Side-chain preferences of a nanobody against a helix-turn-helix domain-containing protein

The site considered here, on a helix-turn-helix domain-containing protein, poses a problem of mixed chemistry. Its helices and loops place aliphatic and aromatic side chains beside charged ones, so a binder must cover nonpolar surface without stranding polar groups away from water. Nothing here is measured in a laboratory: the structures are computed, and each effect is judged from the predicted interface.

The target sequence is: MPEDNDRAPLVQVKFLTVAEVALVMRVSKMTVYRLVHSGELTAVRVGKSFRVPEKAVHEYLRNAYFDAG

The starting nanobody, numbered sequentially along its chain, is: AVQLQASGGGFVQPGGSLRLSCAASGFTISTYSNGWFRQAPGKEREFVSAIFWIGRFTFYADSVKGRFTISRDNSKNTVYLQMNSLRAEDTATYYCAATEGNIPFRAGNIDYWGQGTQVTVSS

A model of the two together, with the target as the first chain:
Amino acid sequence: MPEDNDRAPLVQVKFLTVAEVALVMRVSKMTVYRLVHSGELTAVRVGKSFRVPEKAVHEYLRNAYFDAG
Amino acid sequence: AVQLQASGGGFVQPGGSLRLSCAASGFTISTYSNGWFRQAPGKEREFVSAIFWIGRFTFYADSVKGRFTISRDNSKNTVYLQMNSLRAEDTATYYCAATEGNIPFRAGNIDYWGQGTQVTVSS
């Protein structure tokens, strides 16, 4: 007998907005745009904005913050 | 005063498990990246694992990936390292560490180091 809670929708954000990335990284939105433009942060354009795959954020964080060299 | 208190080390046979704890006082861990380094005698201190200051981002050295799991309990201001399938090469002193979330988590950038806790995996 399923309850609504047993079938809750998968609320998994696969993409982050520039604002969300800026929050996660504790940097300005301008800095995030710079990283996207330079190719250091993979992003896709959706209309007037960029969407950043969560996997790209994870890889950027690993390389920039947690890679010993 | 800021303190990181590491505990949970000990002797274990190969294939065994240990859980390390790192309790913080004097600062709130949720605004820091937290993690673990280890150092075996005669070797350089090496990165083991870290959890980013915000959210679900966890990171592991290749040598421990799949065997170790880092987690954080913000309500207890504590970071944990669950170590499974331990091997002789995991024998080391384990140090917990914290740095501000926008600073690279490298040994030269660490703001706070805990005292080491010894992990010994007998062969």

Initially, the binder's CDR2 covers target V24 and helical residues from E54 to F66. CDR3 meets target R26, Y65, F66 and D67, and CDR1 makes a backbone hydrogen bond to R26. Each mutant is built from, and compared with, the best design so far, called the reference.

Carrying T58Q and F105K, the nanobody is predicted to bind more weakly than the reference. Beforehand, the backbone of binder T58 hydrogen-bonds to target H58, while binder F105 pairs its backbone with that of target Y65 and rests against F66. The mutant cannot be placed reliably. Lysine plausibly makes a poor partner for an aromatic ring, although either substitution could be responsible.

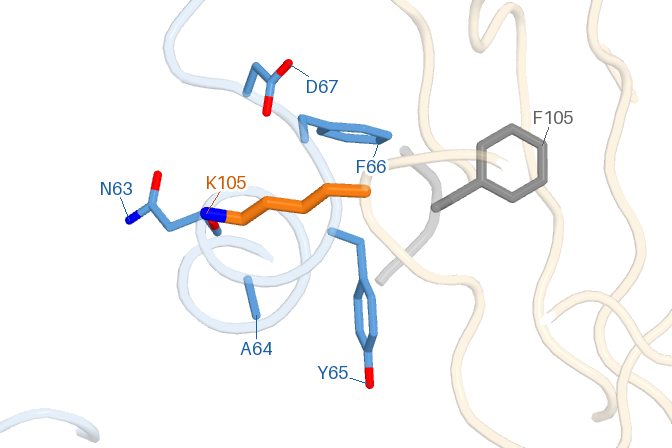
F105K is shown near target Y65, F66 and D67, with the old side chain gray, the new one orange and target residues blue. Each close-up shows one of several predicted models, with close polar atoms joined by dashes; the text counts only contacts that most of the models share.

The verdict on F52W with I54N is greatly improved predicted binding, and this mutant becomes the reference. In CDR2, F52 lies against target V24, L61 and F66. Tryptophan keeps L61 and F66, reaches Y65 and hydrogen-bonds to the V24 backbone. Binder N54 only grazes V24, where isoleucine was packed, and binder F57 also loses V24. The indole, with its broader face and donor NH, offers a likely explanation, but its share is not isolated.

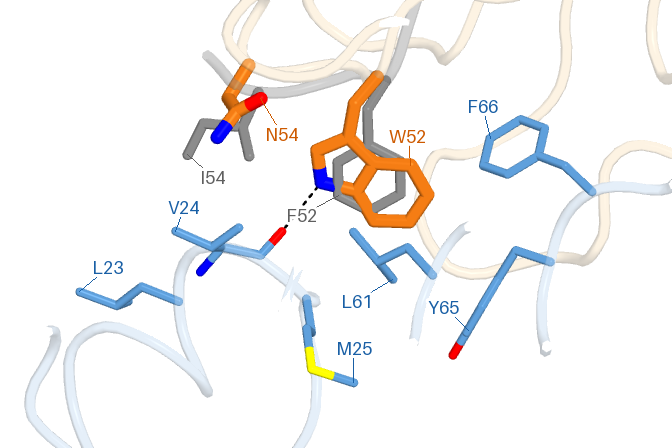
F52W and I54N are shown with target V24, L61, Y65 and F66.

The mutant with F57I and R106S shows sharply reduced binding in the prediction. In the reference, F57 of CDR2 sits among target E54, V57, H58 and L61, whereas R106 of CDR3 merely brushes target A64, Y65 and F66. No dependable structure emerges for the mutant. A smaller, branched side chain may fail to cover the helix as the ring does, though losing the arginine may also matter.

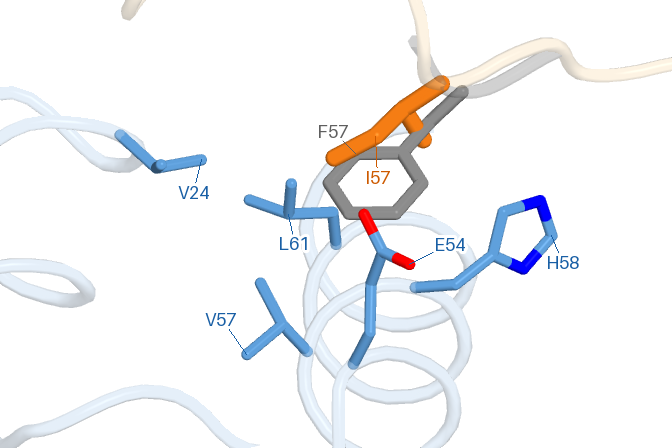
F57I is shown among target V24, E54, V57, H58 and L61.

When the binder is changed by T58K and F59Y, what follows is a predicted impairment. The backbone hydrogen bond from binder position 58 to target H58 survives. Binder F59 contacts target H58, L61, R62 and F66; tyrosine gains a hydrogen bond to the H58 backbone but gives up L61. Accommodating the hydroxyl may draw the ring off nonpolar surface, although the lysine cannot be excluded as a cause.

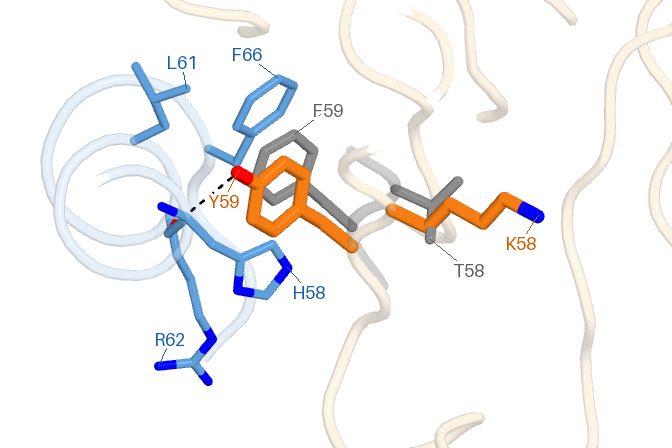
T58K and F59Y appear beside target H58, L61, R62 and F66.

For this binder, W53R with N102S is expected to hinder binding. W53, in CDR2, hydrogen-bonds to the backbone of target V24 and lies against V24 and R26. Arginine retains only R26, setting positive charges side by side, which is probably unfavorable. In CDR3, position 102 trades packing against target R26 for a backbone hydrogen bond to Y65, and binder T31 loses its bond to R26.

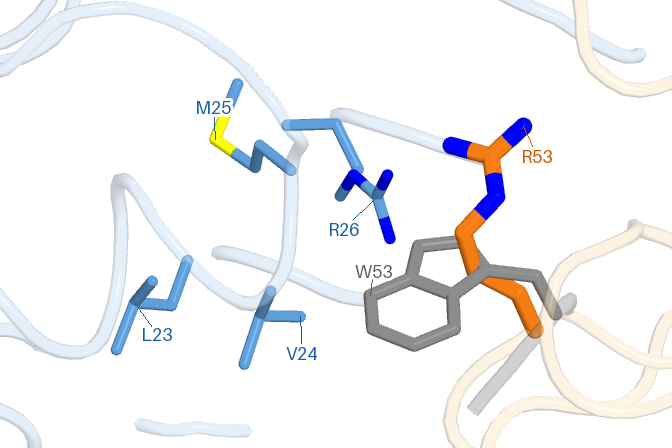
W53R is shown with target L23, V24, M25 and R26.

Grafting S33A and G101A onto the reference improves its modelled grip, and both are carried forward. Binder position 33, in CDR1, has no persistent target contact in either form, and position 101, in CDR3, only skims target R26 and Y65 before and after. The contacts do not explain the gain. Alanine restricts a backbone more than glycine does, so a steadier loop is one possibility.

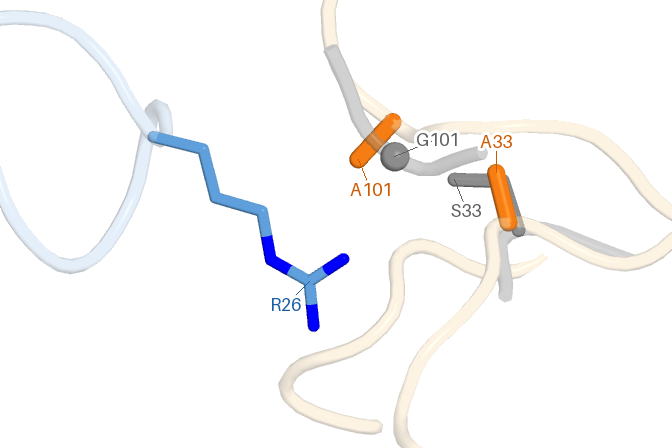
S33A and G101A are drawn with target R26.

With S30E and N102W, the nanobody is probably a weaker binder than the reference, according to the prediction. Position 30 of CDR1 stays at the fringe of target R26, and glutamate forms no salt bridge there. Binder N102, which in this reference hydrogen-bonds to the R26 backbone and leans on target Y65, gives way to a tryptophan that keeps only Y65. Its bulk may suit the loop poorly, but the effects are not separated.

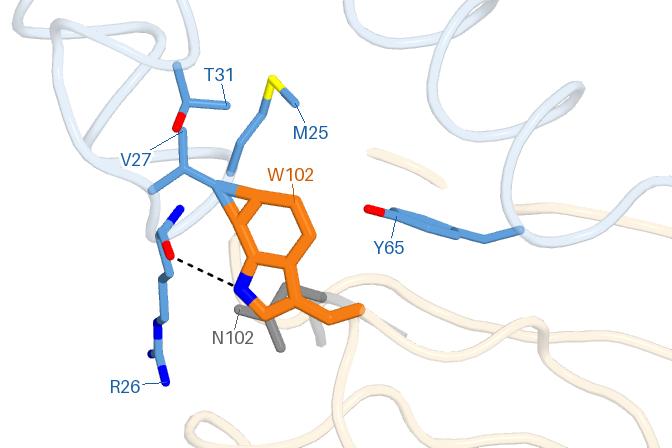
N102W is shown near target M25, R26, V27 and Y65.

The computed verdict on F59Q with F105Y is greatly reduced binding. Both binder phenylalanines touch target F66 in the reference, and F59 also covers target H58, L61 and R62. The mutant's position is too uncertain for new contacts to be assigned. Each substitution brings a polar group to a largely nonpolar contact, which may account for the loss.

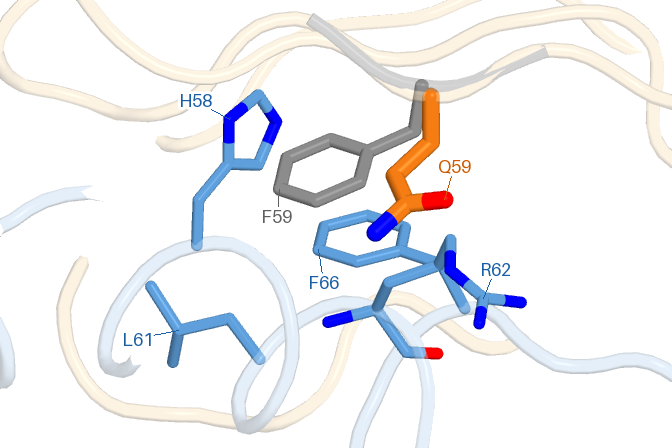
F59Q is laid onto the earlier design's pose, beside target H58, L61, R62 and F66.

The mutant bearing F59S and P104Y shows much weaker predicted binding and has no reliable bound arrangement. Serine is presumably too small to span target H58, L61, R62 and F66 as binder F59 does. In CDR3, P104 only lightly meets target A64 and Y65, but replacing proline removes a backbone constraint and could reshape the loop.

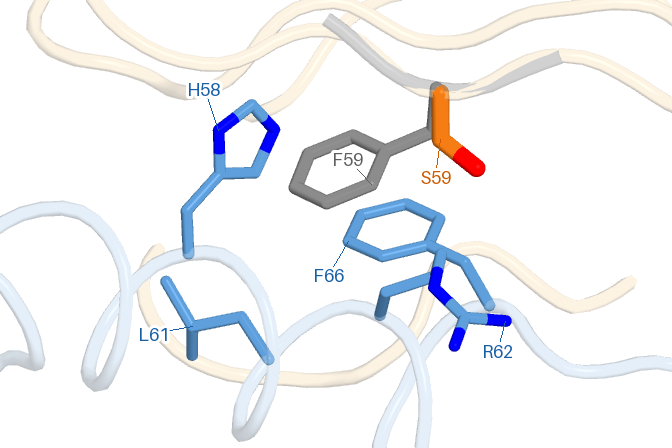
F59S is superposed on the earlier design's pose, with target H58, L61, R62 and F66.

Changing the binder by A33T and E100K brings a predicted enhancement, and this mutant becomes the reference. Neither original residue contacts the target consistently. Binder T33 now just reaches target F66, and binder K100 just reaches target R26, while binder N102 gains a hydrogen bond to the backbone of target M25. Lysine has no obvious attraction to arginine, so the benefit may be indirect, perhaps through a small adjustment of the loops.

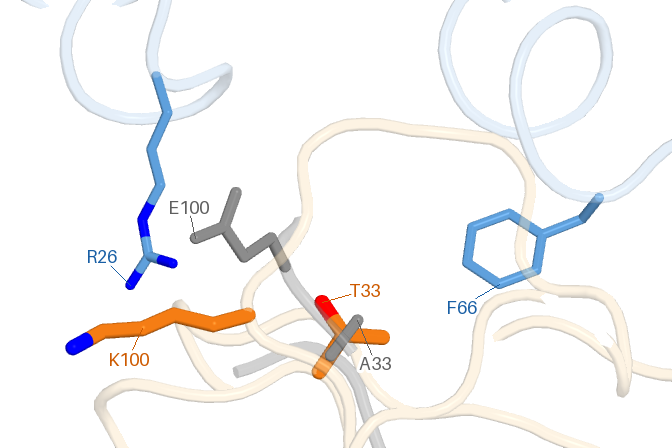
A33T and E100K are shown with target R26 and F66.

In this binder, F59W with P104L is predicted to hinder binding severely. Tryptophan retains the packing against target H58, L61, R62 and F66 and adds a hydrogen bond to H58, while leucine meets Y65 as proline does. These local contacts do not explain the loss. Elsewhere, binder N102 leaves target M25 and Y65 and settles against R26, suggesting that CDR3 shifts in response to one or both substitutions.

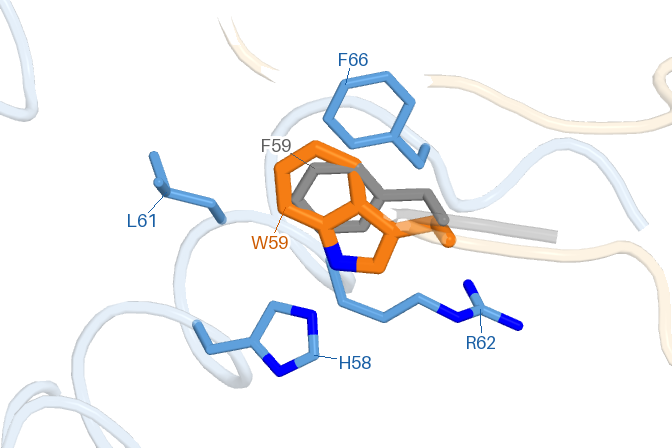
F59W appears against target H58, L61, R62 and F66.

Introducing N102Q and I103Y leaves the modelled grip about unchanged, and the reference is retained. Binder N102 hydrogen-bonds to the backbones of target M25 and R26, and both bonds to and lies against Y65. Glutamine has only a backbone hydrogen bond to Y65, and binder position 103 remains marginal to that residue. The asparagine's polar network thus appears dispensable, unless the new tyrosine compensates.

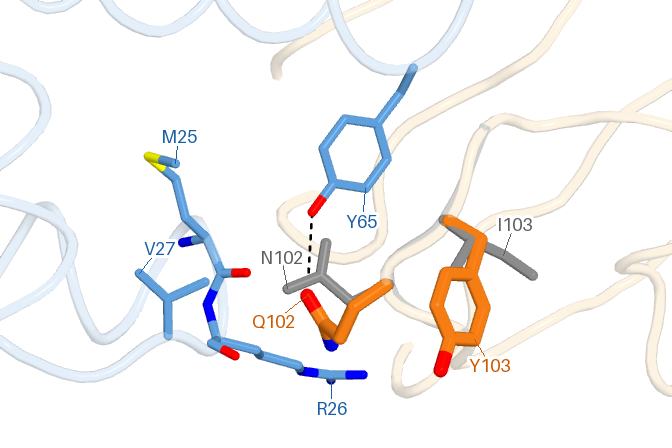
N102Q and I103Y are drawn with target M25, R26, V27 and Y65.

Carrying N102D and F105T, the nanobody is expected to be a weaker binder than the reference. Aspartate loses the asparagine's hydrogen bonds and scarcely meets target Y65. Threonine still touches target F66 and bonds to the Y65 backbone, but the backbone-to-backbone pairing of binder F105 is gone. The cost may lie in losing that pairing and the ring, or in bringing a carboxylate near backbone carbonyls.

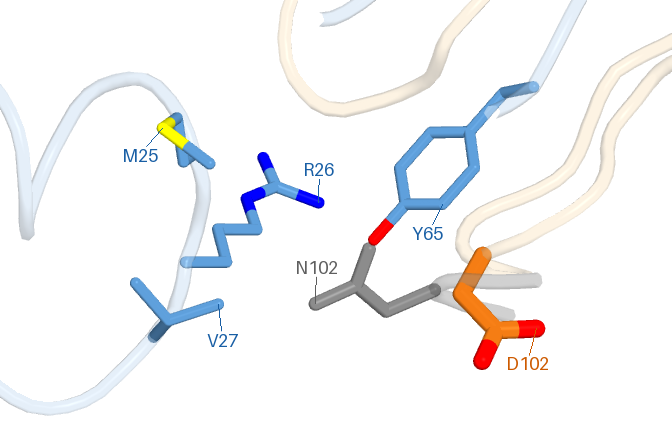
N102D is shown beside target M25, R26, V27 and Y65.

The verdict on R56D with N102I is essentially unchanged predicted binding, so the reference stands. In CDR2, the salt bridge from R56 to target E54 becomes a close approach of negative charges. Isoleucine gives up the hydrogen bonds of binder N102 and lies against target R26 and Y65, while binder T33 closes onto target F66. Either those polar contacts contribute little, or the new packing offsets their loss.

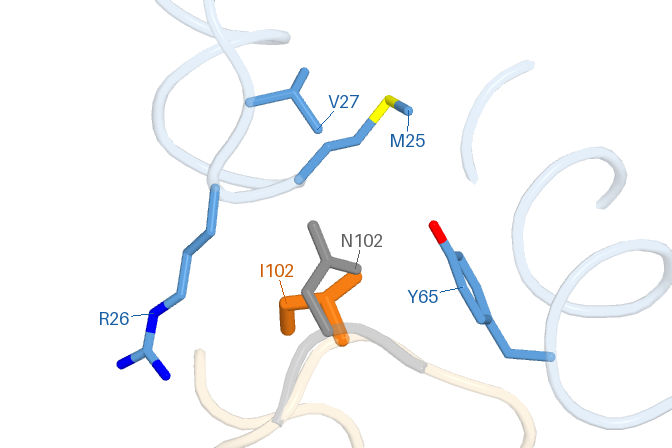
N102I appears with target M25, R26, V27 and Y65.

The mutant with R56K and R106D shows far weaker computed binding and cannot be positioned with confidence. In the reference, binder R56 pairs with target E54, and binder R106 sits at the edge of target D67. Lysine preserves the charge at a position where even aspartate is tolerated alongside N102I. Suspicion therefore falls on R106D, which might repel D67, although this remains an inference.

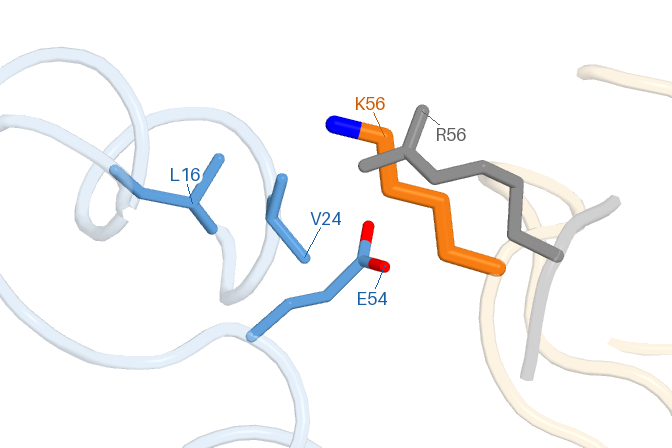
R56K is laid onto the earlier design's pose, near target L16, V24 and E54.

When the binder receives W53R and N102G, a large predicted impairment follows. Arginine hydrogen-bonds to the backbone of target L23, but forfeits the tryptophan's hold on V24 and again puts positive charge beside R26. Glycine loses the hydrogen bonds of binder N102 and hardly reaches target Y65, and binder T31 again releases target R26. The recurring pattern implicates W53R, though it is never separated from a change at position 102.

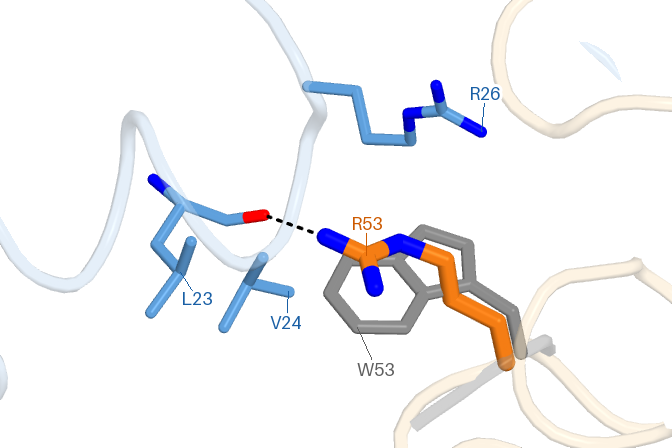
W53R is drawn with target L23, V24 and R26.

The best design overall carries S33T, F52W, I54N, E100K and G101A. It is predicted to bind far better than the starting nanobody, and its interface is modelled with confidence.

Its sequence is: AVQLQASGGGFVQPGGSLRLSCAASGFTISTYTNGWFRQAPGKEREFVSAIWWNGRFTFYADSVKGRFTISRDNSKNTVYLQMNSLRAEDTATYYCAATKANIPFRAGNIDYWGQGTQVTVSS

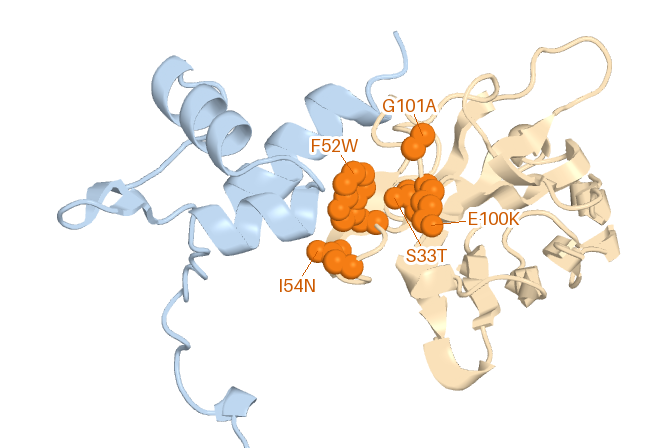
The whole final complex is shown with the target pale blue, the binder pale orange and side chains that differ from the start as orange spheres.

The predictions favor an aromatic CDR2 spread over the target's nonpolar surface. Binder W52 and W53 combine broad packing with hydrogen bonds to the backbone of target V24, while binder F57 and F59 cover the helix around target H58 and L61. In CDR3, P104 and F105 engage target Y65 and F66, the latter also met by binder A50 and framework F47. Because the substitutions come in pairs, these individual preferences are inferred, as is the value of binder T33, N54, K100 and A101 at the margins.

Binder positions 56 and 102 appear more permissive than their polar contacts suggest, with glutamine or isoleucine accepted at 102 in the pairs examined. The predictions disfavor designs that place arginine at binder position 53 beside target R26, or that replace binder F57, P104, F105 or R106. At binder position 59 they favor phenylalanine itself, since every mutant with a smaller, more polar or larger residue there is predicted to bind less well.